Designing a minibinder against the putative methyltransferase YcgJ from Eubacteriales

Target sequence: MNNHKFDVKKLEKLNNPKRLESLNLDLLIKELNLPSNSTLVDIGTGTGFFAEAILRKIPDATCFGFDISKEMINWTTENRVPKLDSRFSVKLMTENEIPVEENFADLVFIIAVYHELDNPMLLLKEVKRILKPNGKLLICDWKEGAHHHFVKKEDILNHLTKSNFKNIKEIDASEPFLCLISSL

Starting binder: EELTPEEKQNERNYMSFLQAPAKFNVLAKRLVESGGGDMSVADYEEMISLAEEMVKQLKKLLKAAQ

Folding the sequences together gives this model.
Amino acid sequence: MNNHKFDVKKLEKLNNPKRLESLNLDLLIKELNLPSNSTLVDIGTGTGFFAEAILRKIPDATCFGFDISKEMINWTTENRVPKLDSRFSVKLMTENEIPVEENFADLVFIIAVYHELDNPMLLLKEVKRILKPNGKLLICDWKEGAHHHFVKKEDILNHLTKSNFKNIKEIDASEPFLCLISSL
Amino acid sequence: EELTPEEKQNERNYMSFLQAPAKFNVLAKRLVESGGGDMSVADYEEMISLAEEMVKQLKKLLKAAQ
Repeated sequence: MNNHKFDVKKLEKLNNPKRLESLNLDLLIKELNLPSNSTLVDIGTGTGFFAEAILRKIPDATCFGFDISKEMINWTTENRVPKLDSRFSVKLMTENEIPVEENFADLVFIIAVYHELDNPMLLLKEVKRILKPNGKLLICDWKEGAHHHFVKKEDILNHLTKSNFKNIKEIDASEPFLCLISSL
Repeated sequence: EELTPEEKQNERNYMSFLQAPAKFNVLAKRLVESGGGDMSVADYEEMISLAEEMVKQLKKLLKAAQ
């Protein structure tokens, strides 16, 4: 693993516990109403920070994290995965392809990553493929005005509608984050 | 270097294989830690279904290795 000084400061930011204070995970999990023994997918998992937080609140869940950065996957494999008692696995993905079968996940979540997507429509097509028929998609990202890396609500709603996601619901789970739950 | 369709499918197969053991382990740990006290009939039925899926996936991997 390459541990340059700059890389250490990025890891400290990504792992900052204050990131959880901006997101009411209890409310989101209640609204998701996931089945017992749910399979979760974390797109853009980074250091697995949010994946761990969610898994600790849903003790019966298992999660598969994906990221395009080999450096992030290597770090998370060595540092996060061992802490989660075989409930968390990570794998490298390409930008528009998730290396799992169709009908794999009860929940796909994309937290603080949607603003980075070059082609959200292609990723949403892949998300539809891997979601089970009653599966749900959670998108959380910075509201316009809350951060220089933000999303416009209108754009995400348009992407979801054009991708034929239904039951789109905004959950007031964060002051700085827009939080949207949708289903197939 | 771009993966072929077969190589992409093999990656999907390997990730699908990991799903069943992970879910089985969650239930097995609950069984052991609770002495069966936290286990329902549906939980045992799911463990059986997951074990059957693991056998199925292992047979696919074995066939691919031959």

Nothing here is measured: every structure and every effect comes from a computational prediction.

1. The starting binder is the first template, the design on which edits are made. Its E11, in the first helix, only grazes target K91 and P99. What follows from E to K at position 11? Result: The predicted effect is negative, and the template stays. The variant cannot be placed reliably on the target, so its contacts are unknown, but a lysine near target K91 may be repelled.

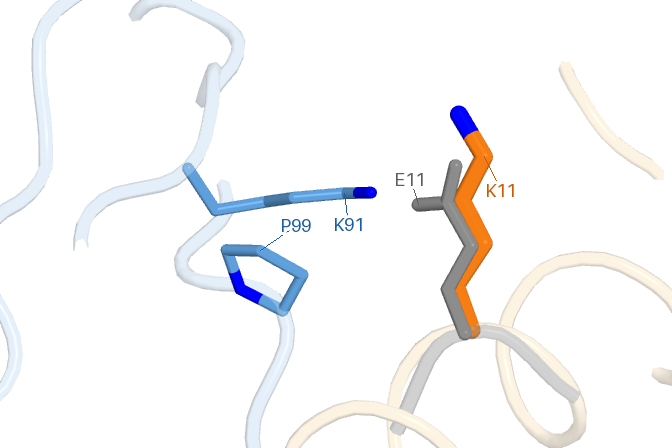
E to K at position 11, with the old side chain in gray, the new one in orange, and target K91 and P99 in blue. Each close-up shows one of several predicted models, with close polar atoms joined by dashes; the description keeps to bonds found in a majority of the models.

2. Binder L27, farther along that helix, brushes target N37. What does a longer, charged side chain do here, with L to R at position 27? Result: Predicted binding is about the same, and the edit is not kept. R27 hydrogen bonds to target N37 and a few contacts appear elsewhere, while binder Q9 loses its bond to target E101. The gains and the loss may cancel.

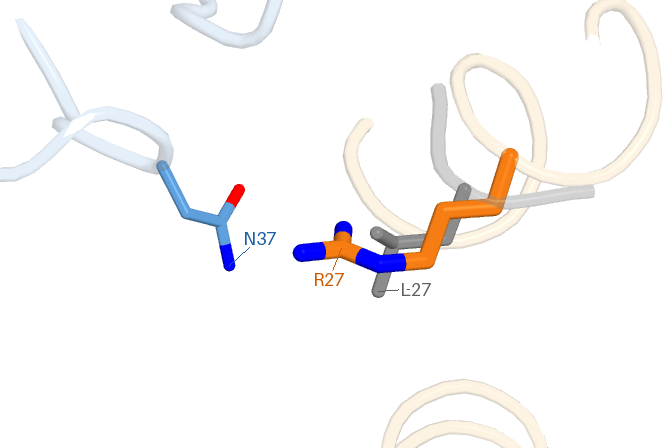
L to R at position 27, beside target N37.

3. Binder A22, in the first helix, rests its methyl group against target T62. How does A to M at position 22 fare? Result: The variant is predicted to bind more tightly and becomes the template. M22 keeps target T62 and also reaches F64, R87, F88 and S89. The flexible, nonpolar side chain probably covers a patch on the target's strands that alanine is too short to fill.

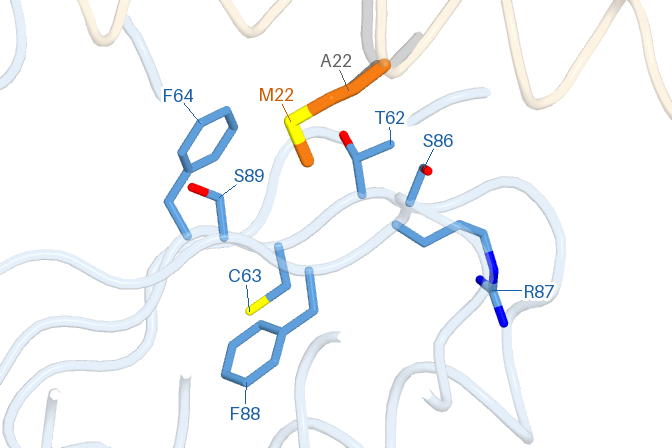
A to M at position 22, among target T62, F64, R87, F88 and S89.

4. Binder Q9 hydrogen bonds to target E101, and binder E11 now lies against target K91. What comes of Q to Y at position 9 with E to S at position 11? Result: The pair is computed to be unfavorable and is dropped. Y9 finds no lasting partner, and S11 only skims target K91 and P99. Losing either the hydrogen bond or the negative charge near K91 could be responsible.

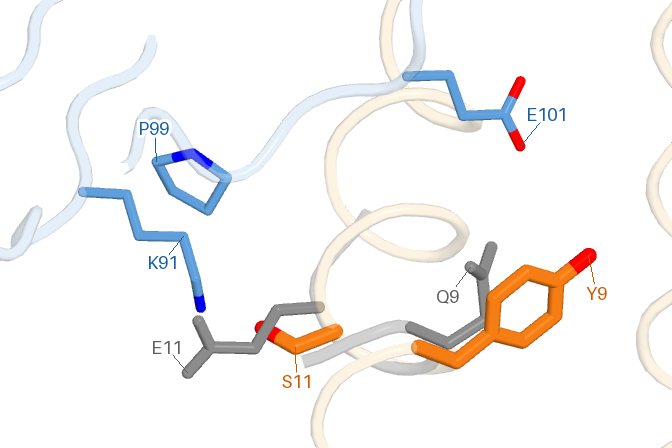
Q to Y at position 9 and E to S at position 11, with target K91, P99 and E101.

5. Binder N25, in the first helix, hydrogen bonds to the backbone of target D85. What happens with N to G at position 25? Result: The predicted effect is neutral, and the template stands. G25 makes no stable contact, and binder K29 fits less closely against target D85. The lost bond seems to be worth little, as is common where water can substitute.

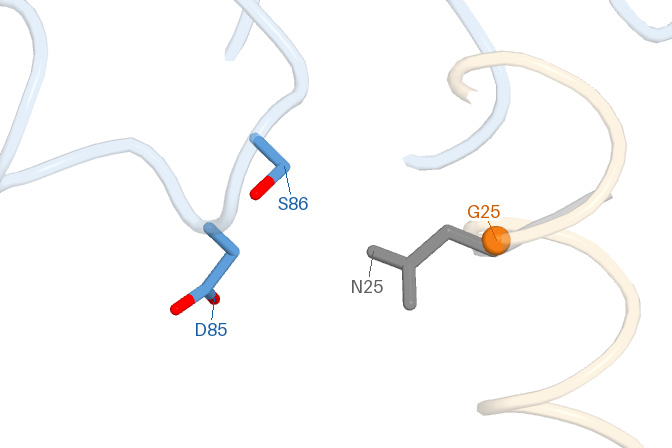
N to G at position 25, near target D85 and S86.

6. Binder R12 lies along target P99, V100 and E101, close to the like charge of target R129. How does R to W at position 12 turn out? Result: The variant is expected to be a weaker binder, so R12 stays. W12 touches target E97, P99, V100 and R129 but not E101, which also loses its bond to binder Q9. Arginine's attraction to this acidic loop may outweigh any repulsion from R129.

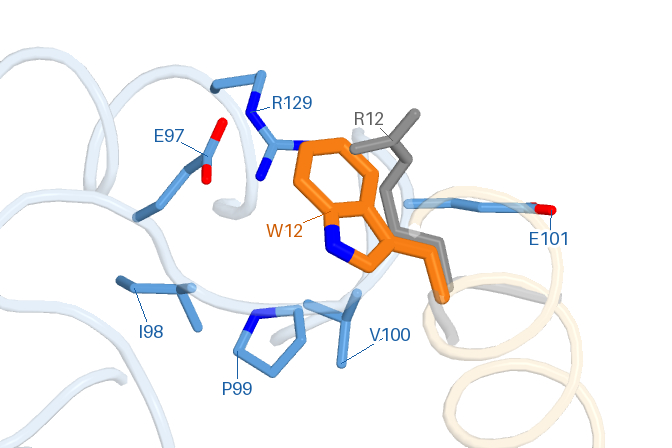
R to W at position 12, with target E97, P99, V100, E101 and R129.

7. Binder N13 lightly touches target E101, while binder M22 spans the patch around target T62 and F64. What is the effect of N to D at position 13 with M to A at position 22? Result: The predicted effect is negative, and neither edit is kept. D13 puts a negative charge near target E101, and A22 only just reaches target T62 and S86. Step 3 suggests that losing methionine is costly in itself, and repulsion may add to the cost.

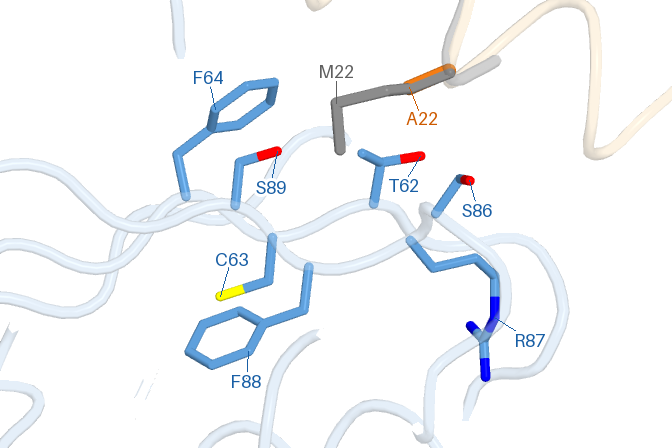
M to A at position 22, with target T62, F64 and S86 through S89.

8. Binder M22 contacts target T62, F64 and R87 through S89. What if its side chain is removed, with M to G at position 22? Result: The variant is predicted to bind much more weakly and is discarded. No dependable binding arrangement emerges. Glycine presumably leaves the patch uncovered, and its flexibility may also loosen the helix.

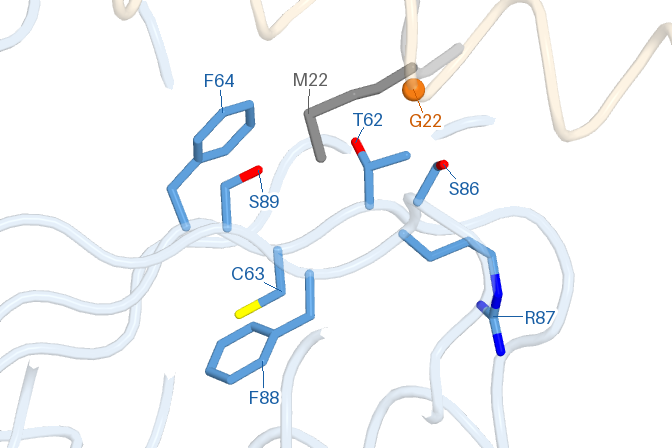
M to G at position 22, facing target T62, F64 and R87 through S89.

9. Binder D38 sits in a loop and has no regular contact with the target. What does D to A at position 38 do? Result: Binding is expected to be essentially unchanged, and the template stays. A38 has no target partner either. Binder Q19 and K23 lose hydrogen bonds to the target's backbone, apparently at little cost.

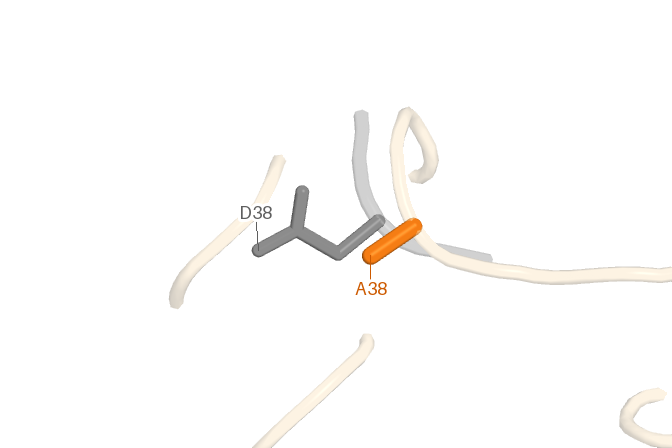
D to A at position 38, with no target residue near enough to draw.

10. Binder N10 and P21 both lie in the first helix, and neither holds a contact with the target. What follows from N to T at position 10 with P to K at position 21? Result: The pair is computed to be strongly favorable, and both edits enter the template. Neither new residue engages the target, but binder E11 gains a salt bridge to target K91 and contact with P99, while a few other contacts lapse. These shifts hardly explain so large a gain. Proline disrupts a helix's backbone hydrogen bonding, so replacing it may steady the segment bearing M22, though this step cannot separate the edits.

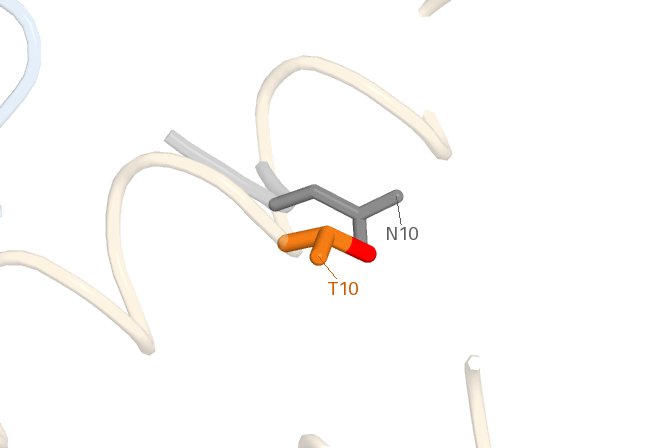
N to T at position 10, with no target residue close enough to show.

11. Binder Q19 hydrogen bonds to target T39 and the backbone of F104, and leans on target F64 and F104. Binder M22 covers the adjoining patch. How does Q to K at position 19 with M to A at position 22 fare? Result: This is expected to be a weaker binder, and it is set aside. K19 keeps most of glutamine's contacts but not the bond to target T39, while A22 touches only target T62. The shrunken contact at position 22 is a likely cause, and lysine's share is unclear.

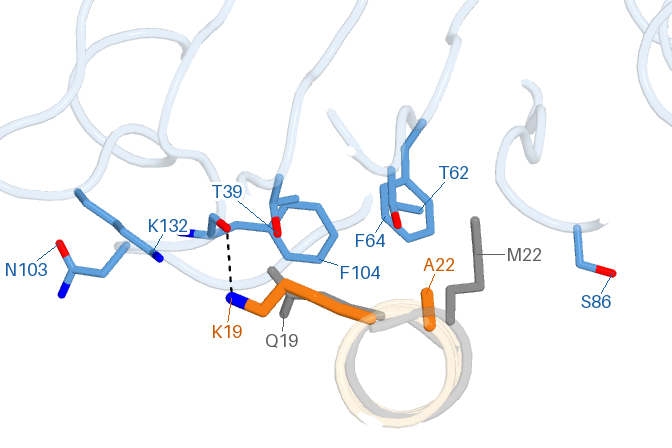
Q to K at position 19 and M to A at position 22, with target T39, T62, F64 and F104.

12. Binder M22 lies across the target's strands, whereas M54, in the second helix, has no target partner. What comes of M to R at position 22 with M to Q at position 54? Result: The predicted effect is negative, so both methionines stay. R22 touches target T62 and hydrogen bonds to S89 and the backbone of S86, but gives up F64, R87 and F88. Q54 remains out of contact. Polar bonds seem a poor trade for nonpolar packing here, although Q54 could also affect the binder's fold.

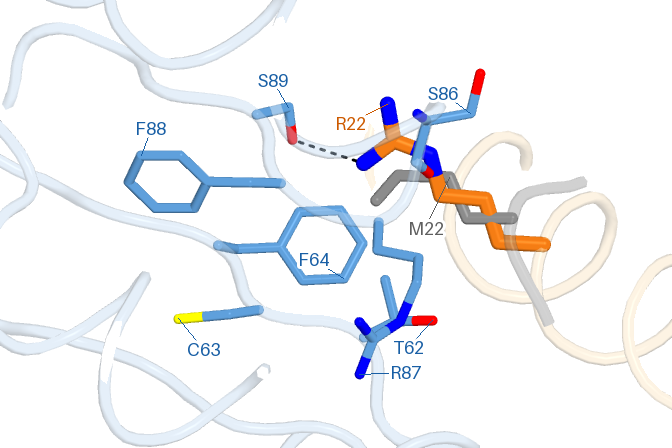
M to R at position 22, with target T62, F64, S86 and S89.

13. In this template, binder R30 only grazes target D60, and binder E46, in the second helix, hydrogen bonds to target N37. What if both charges are reversed, with R to E at position 30 and E to R at position 46? Result: The pair is computed to be neutral and is not adopted. E30 has no lasting contact, and R46 rests against target N37 without the bond. Neither charge appears critical, unless the edits offset each other.

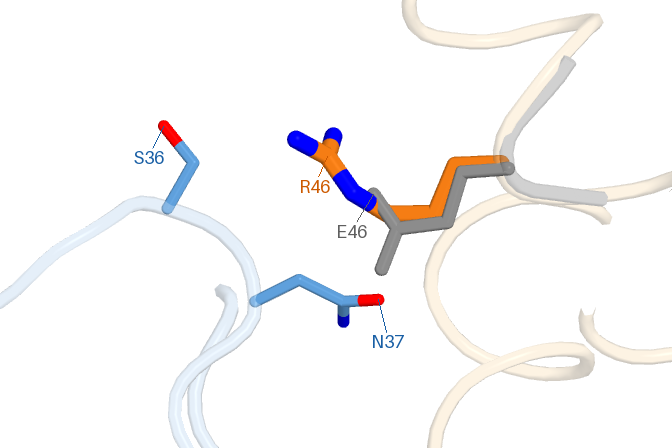
E to R at position 46, beside target S36 and N37.

14. Binder K8 forms a salt bridge with target E97, and binder K23 touches target N37 near the like charge of target K132. What happens with K to T at position 8 and K to Y at position 23? Result: The variant is predicted to bind far more weakly, and both lysines stay. Its placement is too uncertain to assign contacts. Threonine cannot form the salt bridge, and tyrosine may crowd the target around N37, so either edit could be the cause.

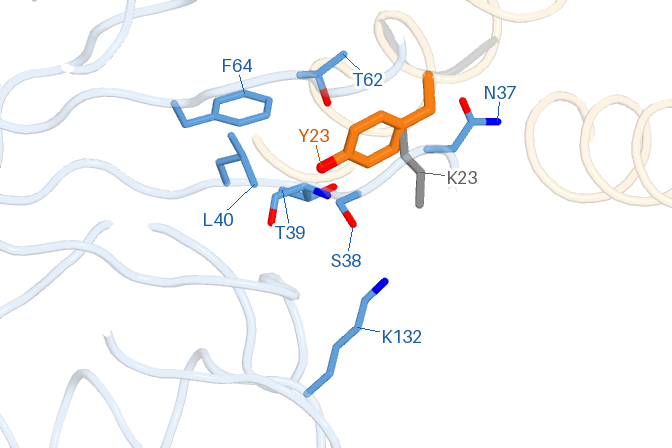
K to Y at position 23, overlaid on the template's pose, with target N37, T39, T62 and K132.

15. Binder Q19 bonds to target T39 and the F104 backbone, and binder K29 forms a salt bridge with target D85. How do Q to F at position 19 and K to Y at position 29 turn out? Result: They are computed to be strongly unfavorable and are dropped. F19 sits against target T39, F64 and F104, but its ring cannot make glutamine's hydrogen bonds, and Y29 loses hold of target D85. These polar losses probably explain the decline, in unknown proportions.

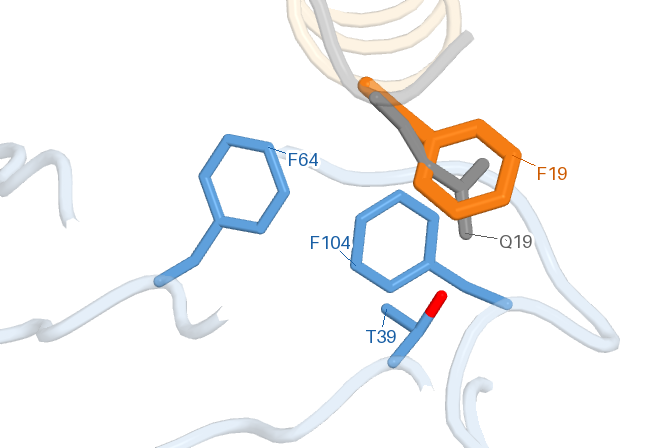
Q to F at position 19, with target T39, F64 and F104.

16. Binder M15 nestles among target F64, F66, K91 and V100, while binder L27 brushes target N37. What is the effect of M to L at position 15 with L to M at position 27? Result: Predicted binding hardly moves, and the template stands. L15 contacts target F66, P99 and V100, and M27 still only skims target N37. The largely hydrophobic site around position 15 seems to accept either nonpolar side chain.

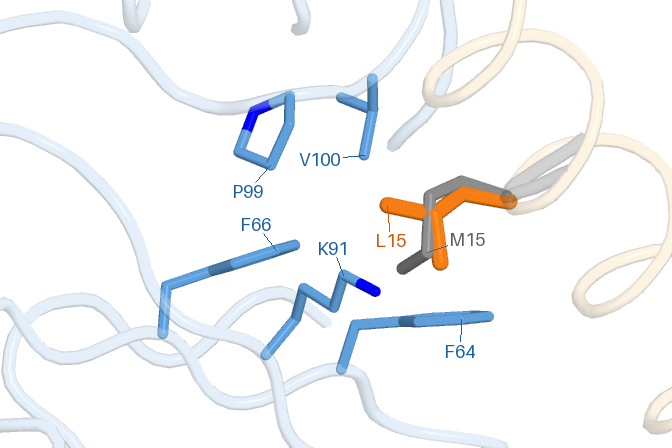
M to L at position 15, among target F64, F66, K91, P99 and V100.

17. Binder T10, in the first helix, and E53, in the second, have no stable target contacts. What follows from T to N at position 10 with E to T at position 53? Result: The predicted effect is neutral, and the template is retained. Neither new residue engages the target. Since asparagine returns without evident cost, the gain in step 10 probably comes from position 21, provided T53 is not masking a loss.

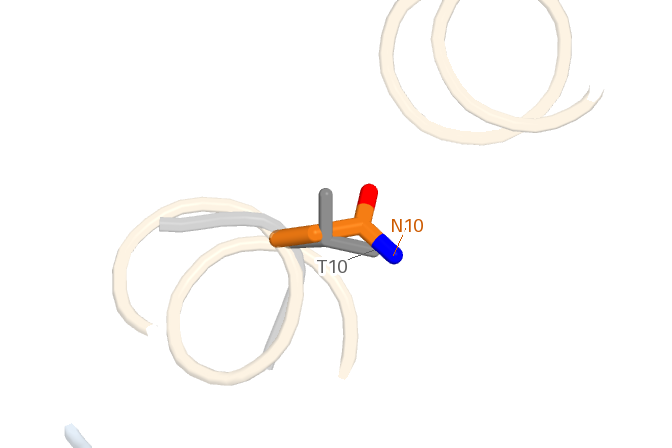
T to N at position 10, with no target residue within drawing range.

The best design is the template from step 10, which is predicted to bind far more tightly than the starting binder. It carries N to T at position 10, P to K at position 21 and A to M at position 22.

Final binder: EELTPEEKQTERNYMSFLQAKMKFNVLAKRLVESGGGDMSVADYEEMISLAEEMVKQLKKLLKAAQ

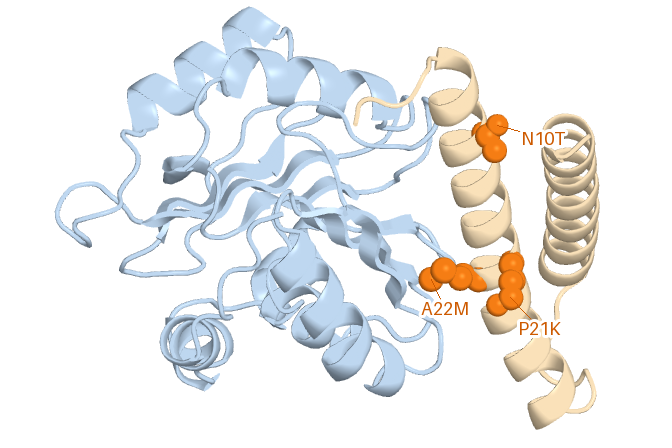
The final complex, with the target in pale blue, the binder in pale orange, and side chains that differ from the start as orange spheres.

For this target, the predictions favor a helix that lays nonpolar side chains across the strands around target F64. Binder M15, L18 and M22 supply them. Position 15 appears to accept leucine too, while position 22 does best with methionine among the residues tried. Beside them, binder Q19 combines packing with hydrogen bonds to target T39 and the F104 backbone.

Around this center, the favored design pairs binder K8 with target E97, binder E11 with target K91 and binder K29 with target D85, and keeps binder Q9 and R12 by target E101. The predictions argue against alanine, glycine and probably arginine at position 22, lysine at 11 and tryptophan at 12. With less certainty, because the edits come in pairs, they also disfavor proline at 21, giving up the lysines at 8 and 23, and aromatic rings in place of the polar side chains at 19 and 29.